The binder covered a surface of the target, an HTH arsR-type domain-containing protein from Euryarchaeota, formed by an exposed β-strand and the helices and loops beside it. Every structure and every effect on binding described here was computed by a predictive model, and none was measured.

Target sequence: MSDKESLMKLCKTLGRKKRVDVLDKLSSGSCRNVEIARTLDLDRTRVSEALSELTDARLVVKFERDAIIGEKHTLYVATPFGGEVLGISEKLGRLRESFPGTVLDFGDGVAYILKYYMEIDALEVAHETVMTRKGRKVSLEIMREPCEKKNCEITCDPIIKNVVRKFGKIDKYERGPVGGKCCFGVTFWYKEQKG

Starting binder sequence: MISRLRLRIYRVDTDASGDSTRTLVKRDTFNDDRPNTIDFAERFLRNVMGFVADGPPRARRYVRPDPLNPGRRYEAELESD

Predicted starting complex, target first:
């Protein structure tokens, strides 16, 4: 399974709030289905569906433990992977809170946003950016080390275009190798936010 | 008038012996016809990227730990002409 397929499966599994709430409950200790349902005010069928999906994604594991009175209890607990995924989501939440609350009105933010979201922590790849603004026209050049496994049409291209479109209308977009690096050239017209 | 702002970010790795390696991982140049672009860059470093000031304000230096790698931190420098 490719890294992209694994990410897509993880996002589908966690894309519903109830599943994240179940994973979070199980990160603090093992629980039975009935305990999860009671704590989160969910019916047992919904909890069972969430547990099945979380187990299939290896975020949760089940095991049996003998009860003192002679019946077995099926217990669930978050895996170490499940705990790490929750930790990442907290970091992403802090970034979203900081970023939307400080919406950058113009060009200073585009280059930094693109660099931050595309590359700094995920690939540990050196990046160079040159941004030139004159009036409403912005020219942005990004140079980075090439990646071995990315298809540019479904990775970097849409990321760059989507971010730039938040600030203005793209006039020209180019991508190509320059001196053994990936080079992206974007020109766009800054769009002022309506008051 | 065109202002020029340069941002450099370094990754600093420190081994068990206390020896550090400093690697340039980001270099940005902004050529902008607006004044005060350094204020925007500082706000972005602090509010979005999680850097904090390191030393006197005029030095324009910033640091951020890597919470996933205890022996690693990032250092940022801003320069304007």
């Amino acid at each position: 399974m490719s890294d992209k397929e694994s990410l897509m499966k993880l996002c589908k599994t966690l894309g519903r709030k109830k599943r994240v709430d179940v994973l979070d409950k199980l990160s603090s200790g093992s629980c039975r289905n009935v305990e999860i349902a009671r704590t989160l005010d969910l019916d047992r069928t919904r909890v069972s569906e969430a547990l099945s999906e979380l187990t299939d994604a290896r975020l949760v594991v089940k095991f049996e433990r003998d009860a003192i009175i002679g019946e077995k209890h099926t217990l669930y607990v978050a895996t170490p992977f499940g705990g790490e995924v929750l930790g990442i989501s907290e970091k992403l939440g802090r970034l979203r809170e900081s970023f939307p609350g400080t919406v950058l009105d113009f060009g200073d933010g585009v280059a930094y946003i693109l660099k931050y979201y595309m590359e700094i922590d995920a690939l540990e790849v050196a990046h160079e950016t040159v941004m030139t603004r004159k009036g409403r026209k912005v020219s942005l050049e990004i140079m980075r080390e090439p990646c071995e496994k990315k298809n540019c049409e479904i990775t970097c291209d849409p990321i760059i275009k989507n971010v730039v479109r938040k600030f203005g209308k793209i006039d020209k977009y180019e991508r190509g190798p320059v001196g053994g690096k990936c080079c992206f050239g974007v020109t766009f017209w800054y769009k002022e936010q309506k008051g | 008038m065109i202002s020029r702002l340069r941002l450099r970010i370094y990754r600093v790795d420190t081994d068990a012996s206390g020896d550090s390696t400093r690697t340039l991982v980001k270099r940005d140049t902004f050529n902008d016809d607006r004044p005060n672009t350094i204020d925007f860059a500082e706000r972005f470093l602090r509010n979005v990227m999680g850097f904090v000031a390191d030393g006197p304000p005029r030095a324009r230096r910033y640091v951020r730990p890597d919470p996933l790698n205890p022996g690693r931190r990032y250092e940022a420098e801003l320069e304007s002409d």

The binder's second strand, including Val25 to Asp32, paired with the target strand running from His127 to Lys134, while its first helix lay against target Phe99, Asp108 and Tyr112. Each design was made from the best so far, the incumbent, and compared with it.

## Design 1: positions 29 and 68

When tryptophan was introduced in place of both Thr29 and Leu68, predicted binding was weakened. Binder Thr29 had made backbone hydrogen bonds with target Thr129 and Met131, whereas Leu68, in a loop, had no consistent contact. No reliable complex emerged, perhaps because a bulky ring disturbed the strand pairing.

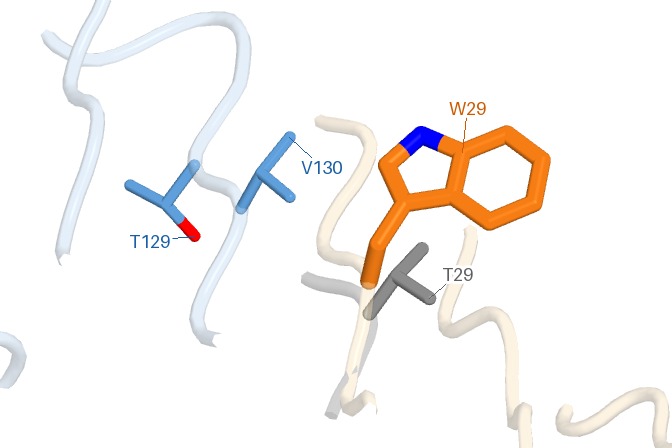
Tryptophan in place of Thr29 near target Thr129 and Val130, with the old side chain gray, the new one orange and target residues blue. These views use one predicted model apiece and draw its polar contacts as dashes; some don't hold up in repeat predictions, and the text doesn't count them.

## Design 2: positions 29, 30 and 34

There was reason to expect that isoleucine in place of Thr29, leucine in place of Phe30 and glutamate in place of Arg34 made binding weaker. Phe30 had rested on target Ala111, Tyr112 and Met131, and Arg34 on target Phe106 and Arg133. Glutamate might have relieved repulsion with Arg133, but the binder could not be placed with confidence.

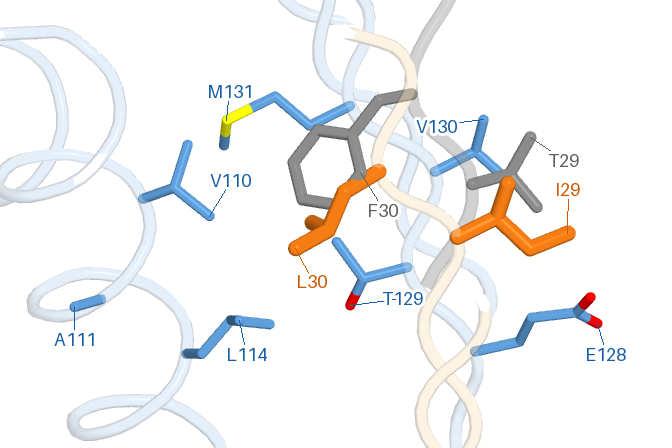
Isoleucine in place of Thr29 and leucine in place of Phe30, near target Ala111, Thr129 and Met131.

## Design 3: positions 24, 26 and 49

For glutamine in place of Leu24 and Met49, with phenylalanine in place of Lys26, predicted binding was much lower. Only Lys26 had consistently touched the target, at His127. The resulting arrangement was too uncertain to explain the loss.

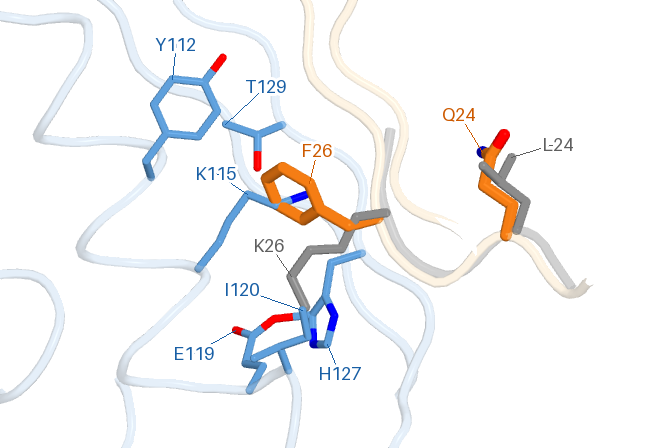
Phenylalanine in place of Lys26 and glutamine in place of Leu24, laid onto the earlier pose near target Lys115 and His127.

## Design 4: positions 26 and 40

With valine in place of Lys26 and threonine in place of Phe40, modelled binding improved. Valine, which suits β-strands, kept the contact with target His127. In the helix, threonine met target Tyr112 where phenylalanine had met Asp108. Binder Asn31 lost its hydrogen bond to target Thr132, and Thr37 left Asp108. The smaller side chains may have seated the binder better, although their contributions were not separated. This design became the incumbent.

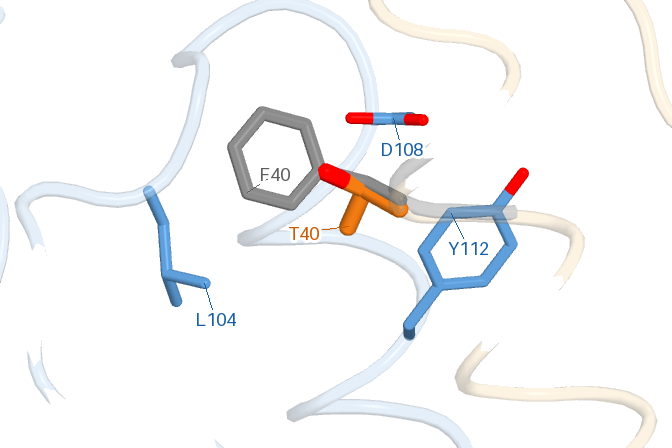
Threonine in place of Phe40 near target Asp108 and Tyr112, with the old binder laid onto the new pose.

## Design 5: positions 33 and 51

Asparagine in place of Asp33, with proline in place of Phe51, was expected to make binding much weaker. Asp33 had capped the strand pairing, hydrogen-bonding to the backbone of target Arg133 and Gly135, while Phe51 had touched target Leu123. No dependable complex formed; either the lost charge or proline's rigidity could have unsettled a loop.

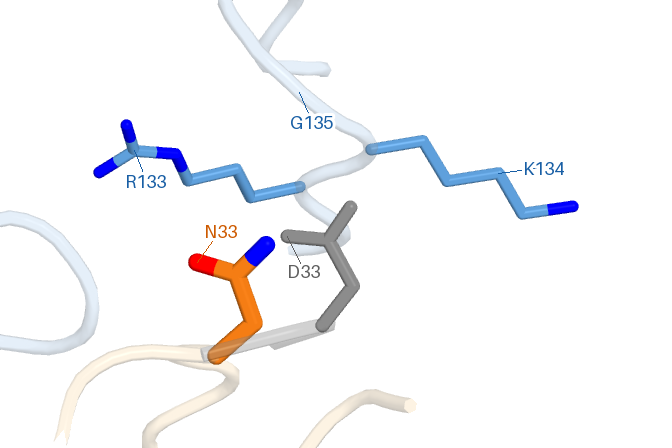
Asparagine in place of Asp33, laid onto the earlier pose near target Arg133, Lys134 and Gly135.

## Design 6: positions 7, 43 and 74

For methionine in place of Leu7, histidine in place of Arg43 and glutamate in place of Tyr74, computed binding was steady. Methionine reached target Tyr112 more fully, histidine lost the contact with target Pro100, and glutamate stayed against target Leu123. As the binder shifted, its Arg11 bonded to the Leu123 backbone and its Phe51 withdrew. Gains and losses possibly cancelled, and the incumbent remained.

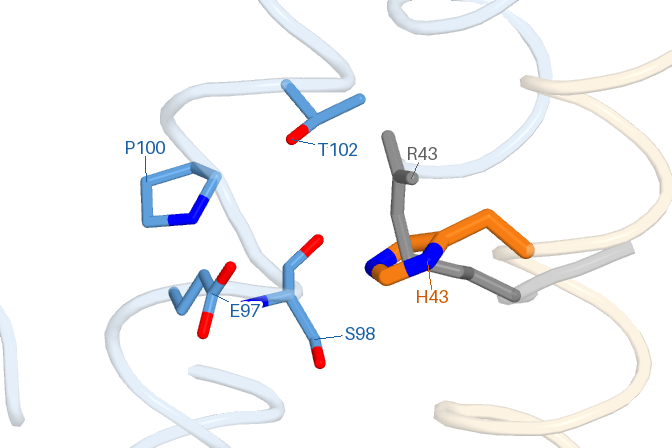
Histidine in place of Arg43 near target Ser98 and Pro100.

## Design 7: positions 5 and 26

When glutamate was introduced in place of Leu5 and isoleucine in place of Val26, predicted binding was weakened. Isoleucine preserved the contact with target His127, but glutamate lost leucine's slight contact with target Asp108 and Tyr112. Binder Asp32 also came close to Asp108, suggesting that this acidic site disfavored further negative charge.

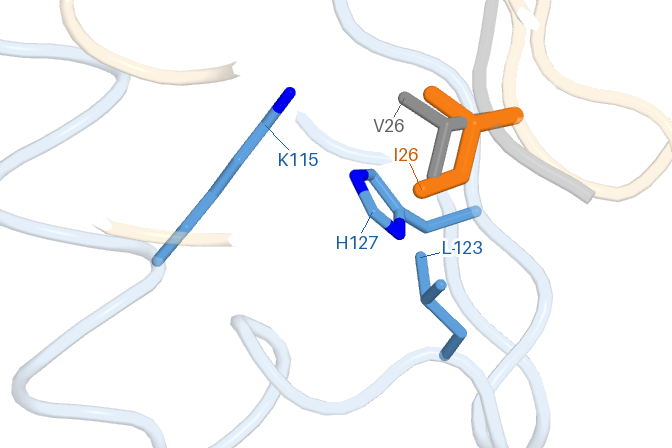
Isoleucine in place of Val26 near target Lys115, Leu123 and His127.

## Design 8: positions 27, 43 and 47

Lysine in place of Arg27, glutamine in place of Arg43 and threonine in place of Asn47 were expected to make binding neither stronger nor weaker. Lysine retained the backbone bonds to target His127 and Thr129 and the contact with Glu128. The binder shifted, and the two helix positions lost target Pro100 and Ser98, so those contacts appeared dispensable. The incumbent was kept.

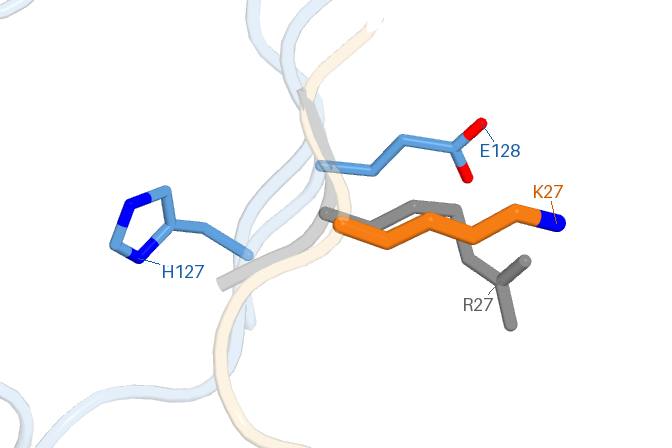
Lysine in place of Arg27 near target His127 and Glu128, with the old binder laid onto the new pose.

## Design 9: positions 30, 34 and 41

For leucine in place of Phe30, tyrosine in place of Arg34 and threonine in place of Ala41, modelled binding was lower. Leucine kept target Met131 but lost Asp108, Ala111 and Tyr112, and threonine only grazed Tyr112, where alanine had sat closely. Tyrosine remained against target Arg133, which gained a salt bridge with binder Asp32. Looser packing on the target helix may have outweighed that gain.

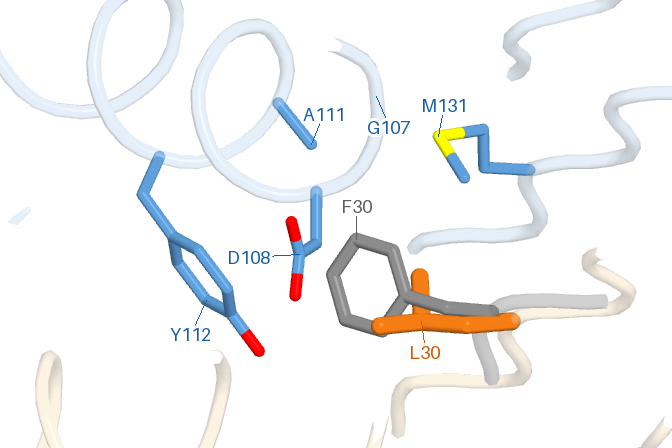
Leucine in place of Phe30 near target Asp108, Ala111, Tyr112 and Met131.

## Design 10: positions 40 and 44

With valine in place of Thr40 and isoleucine in place of Phe44, predicted binding was essentially unchanged. The binder shifted, taking position 40 from target Tyr112 to Phe106, while position 44 kept Tyr112 and exchanged target Asp121 for Asp108. This helix face seemed to accept alternative nonpolar packing, but the incumbent stayed.

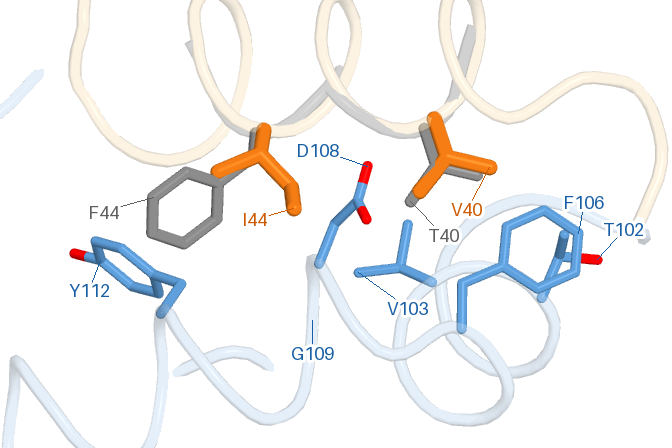
Isoleucine in place of Phe44 and valine in place of Thr40 near target Phe106, Asp108 and Tyr112, with the old binder laid onto the new pose.

## Design 11: positions 27, 30 and 35

There was reason to expect that lysine in place of Arg27, tyrosine in place of Phe30 and aspartate in place of Pro35 left binding about the same. Lysine again preserved the strand contacts, and position 35 stayed clear of the target. Tyrosine, like leucine earlier, retained only target Met131, so lost contacts at position 30 could not alone explain Design 9. The incumbent was retained.

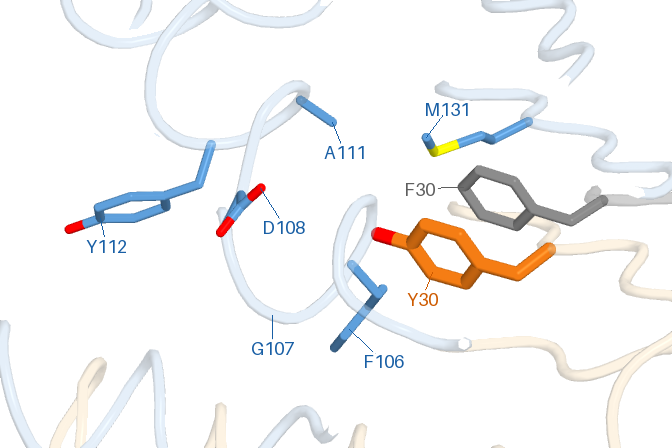
Tyrosine in place of Phe30 near target Ala111, Tyr112 and Met131.

## Design 12: positions 34 and 36

For lysine in place of Arg34 and serine in place of Asn36, computed binding was much lower, and no credible complex was found. Arg34 had lain against target Arg133 despite their like charges; Asn36 had no consistent partner. The contacts did not explain so large an effect from such mild substitutions.

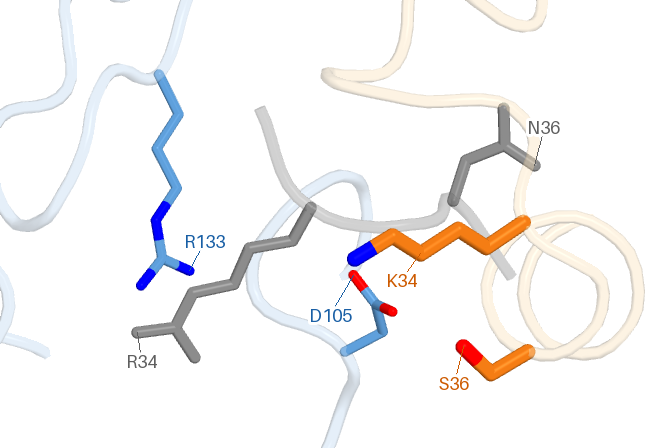
Lysine in place of Arg34 and serine in place of Asn36, laid onto the earlier pose near target Asp105 and Arg133.

## Design 13: positions 27, 35 and 44

When threonine was introduced in place of Arg27, with asparagine in place of Pro35 and Phe44, predicted binding was greatly weakened and the binder's placement became uncertain. The substitutions removed a positive charge beside target Glu128 and nonpolar cover from target Tyr112. Either might have mattered, since the tolerated lysine and isoleucine had preserved those properties.

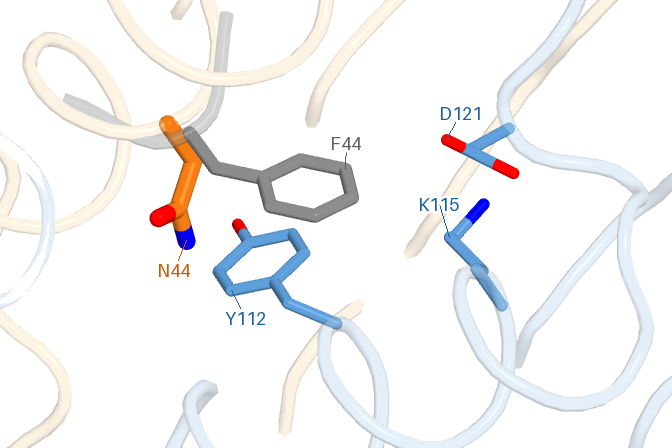
Asparagine in place of Phe44, laid onto the earlier pose near target Tyr112, Lys115 and Asp121.

## Design 14: positions 29 and 33

Leucine in place of Thr29, with threonine in place of Asp33, was expected to make binding much weaker. Both original residues had bonded to the backbone of the target strand, Thr29 at Thr129 and Met131 and Asp33 at Arg133. Again no reliable complex emerged, consistent with disrupted strand pairing.

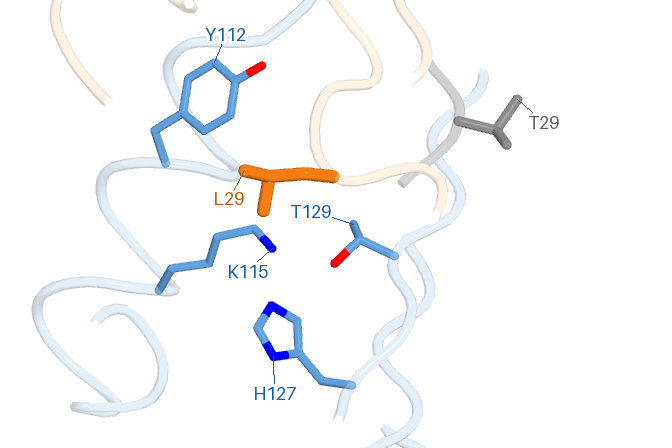
Leucine in place of Thr29, laid onto the earlier pose near target His127 and Thr129.

## Design 15: positions 7, 49 and 74

For isoleucine in place of Leu7, glutamine in place of Met49 and glycine in place of Tyr74, predicted binding was much higher. Isoleucine settled against target Tyr112, which leucine had only brushed. Methionine had lain against target Asp121 and Leu123, whereas glutamine's amide could engage exposed backbone, and it hydrogen-bonded to target Ile120 and Ala122. Glycine largely released Leu123, perhaps making room for binder Arg64, which formed a salt bridge with Asp121. Binder Ile9 and Val26 also met Ala122. The same glutamine had appeared in Design 3, so any benefit probably depended on its context. This design became the incumbent.

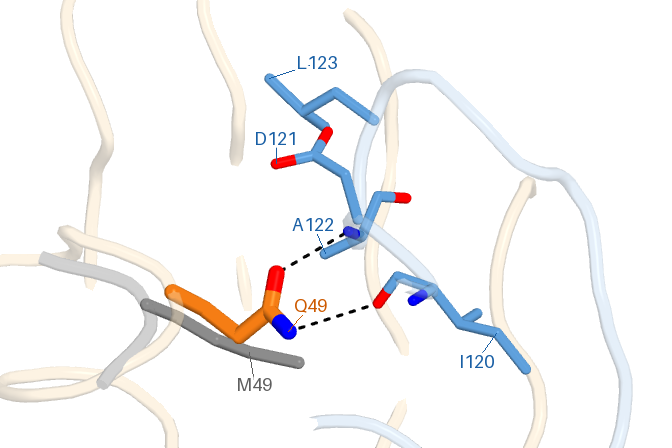
Glutamine in place of Met49 near target Ile120, Asp121, Ala122 and Leu123.

## What the predictions favored

Design 15 was the best overall, with a confidently modelled interface and far stronger predicted binding than the start. It carried Val26 and Thr40 from Design 4, together with Ile7, Gln49 and Gly74.

Final binder sequence: MISRLRIRIYRVDTDASGDSTRTLVVRDTFNDDRPNTIDTAERFLRNVQGFVADGPPRARRYVRPDPLNPGRRGEAELESD

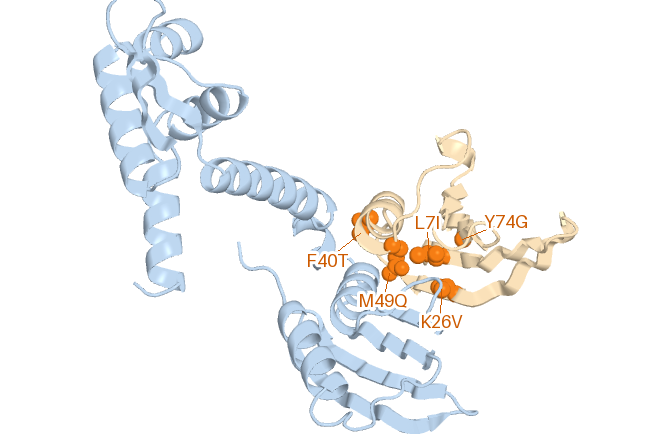
The final complex, with the target pale blue, the binder pale orange and side chains differing from the start as orange spheres.

The predictions favored an intact strand pairing through binder positions 25, 27, 29, 31 and 33, with arginine or lysine at 27 beside target Glu128 and Asp28 bridging to target Lys115. Around target Tyr112 they favored an aromatic ring at 30, a sizeable nonpolar side chain at 44, isoleucine at 7 and small residues at 40 and 41. At the target loop from Ile120 to Leu123, they favored Gln49 and Arg64 as polar partners, alongside compact Val26 and Gly74. Positions 43 and 47 appeared tolerant.

The predictions argued against replacing Thr29, Asp33 or Arg34, and against asparagine at 44 or glutamate at 5. Because no substitution was tested alone, each of these preferences remained an inference from combinations.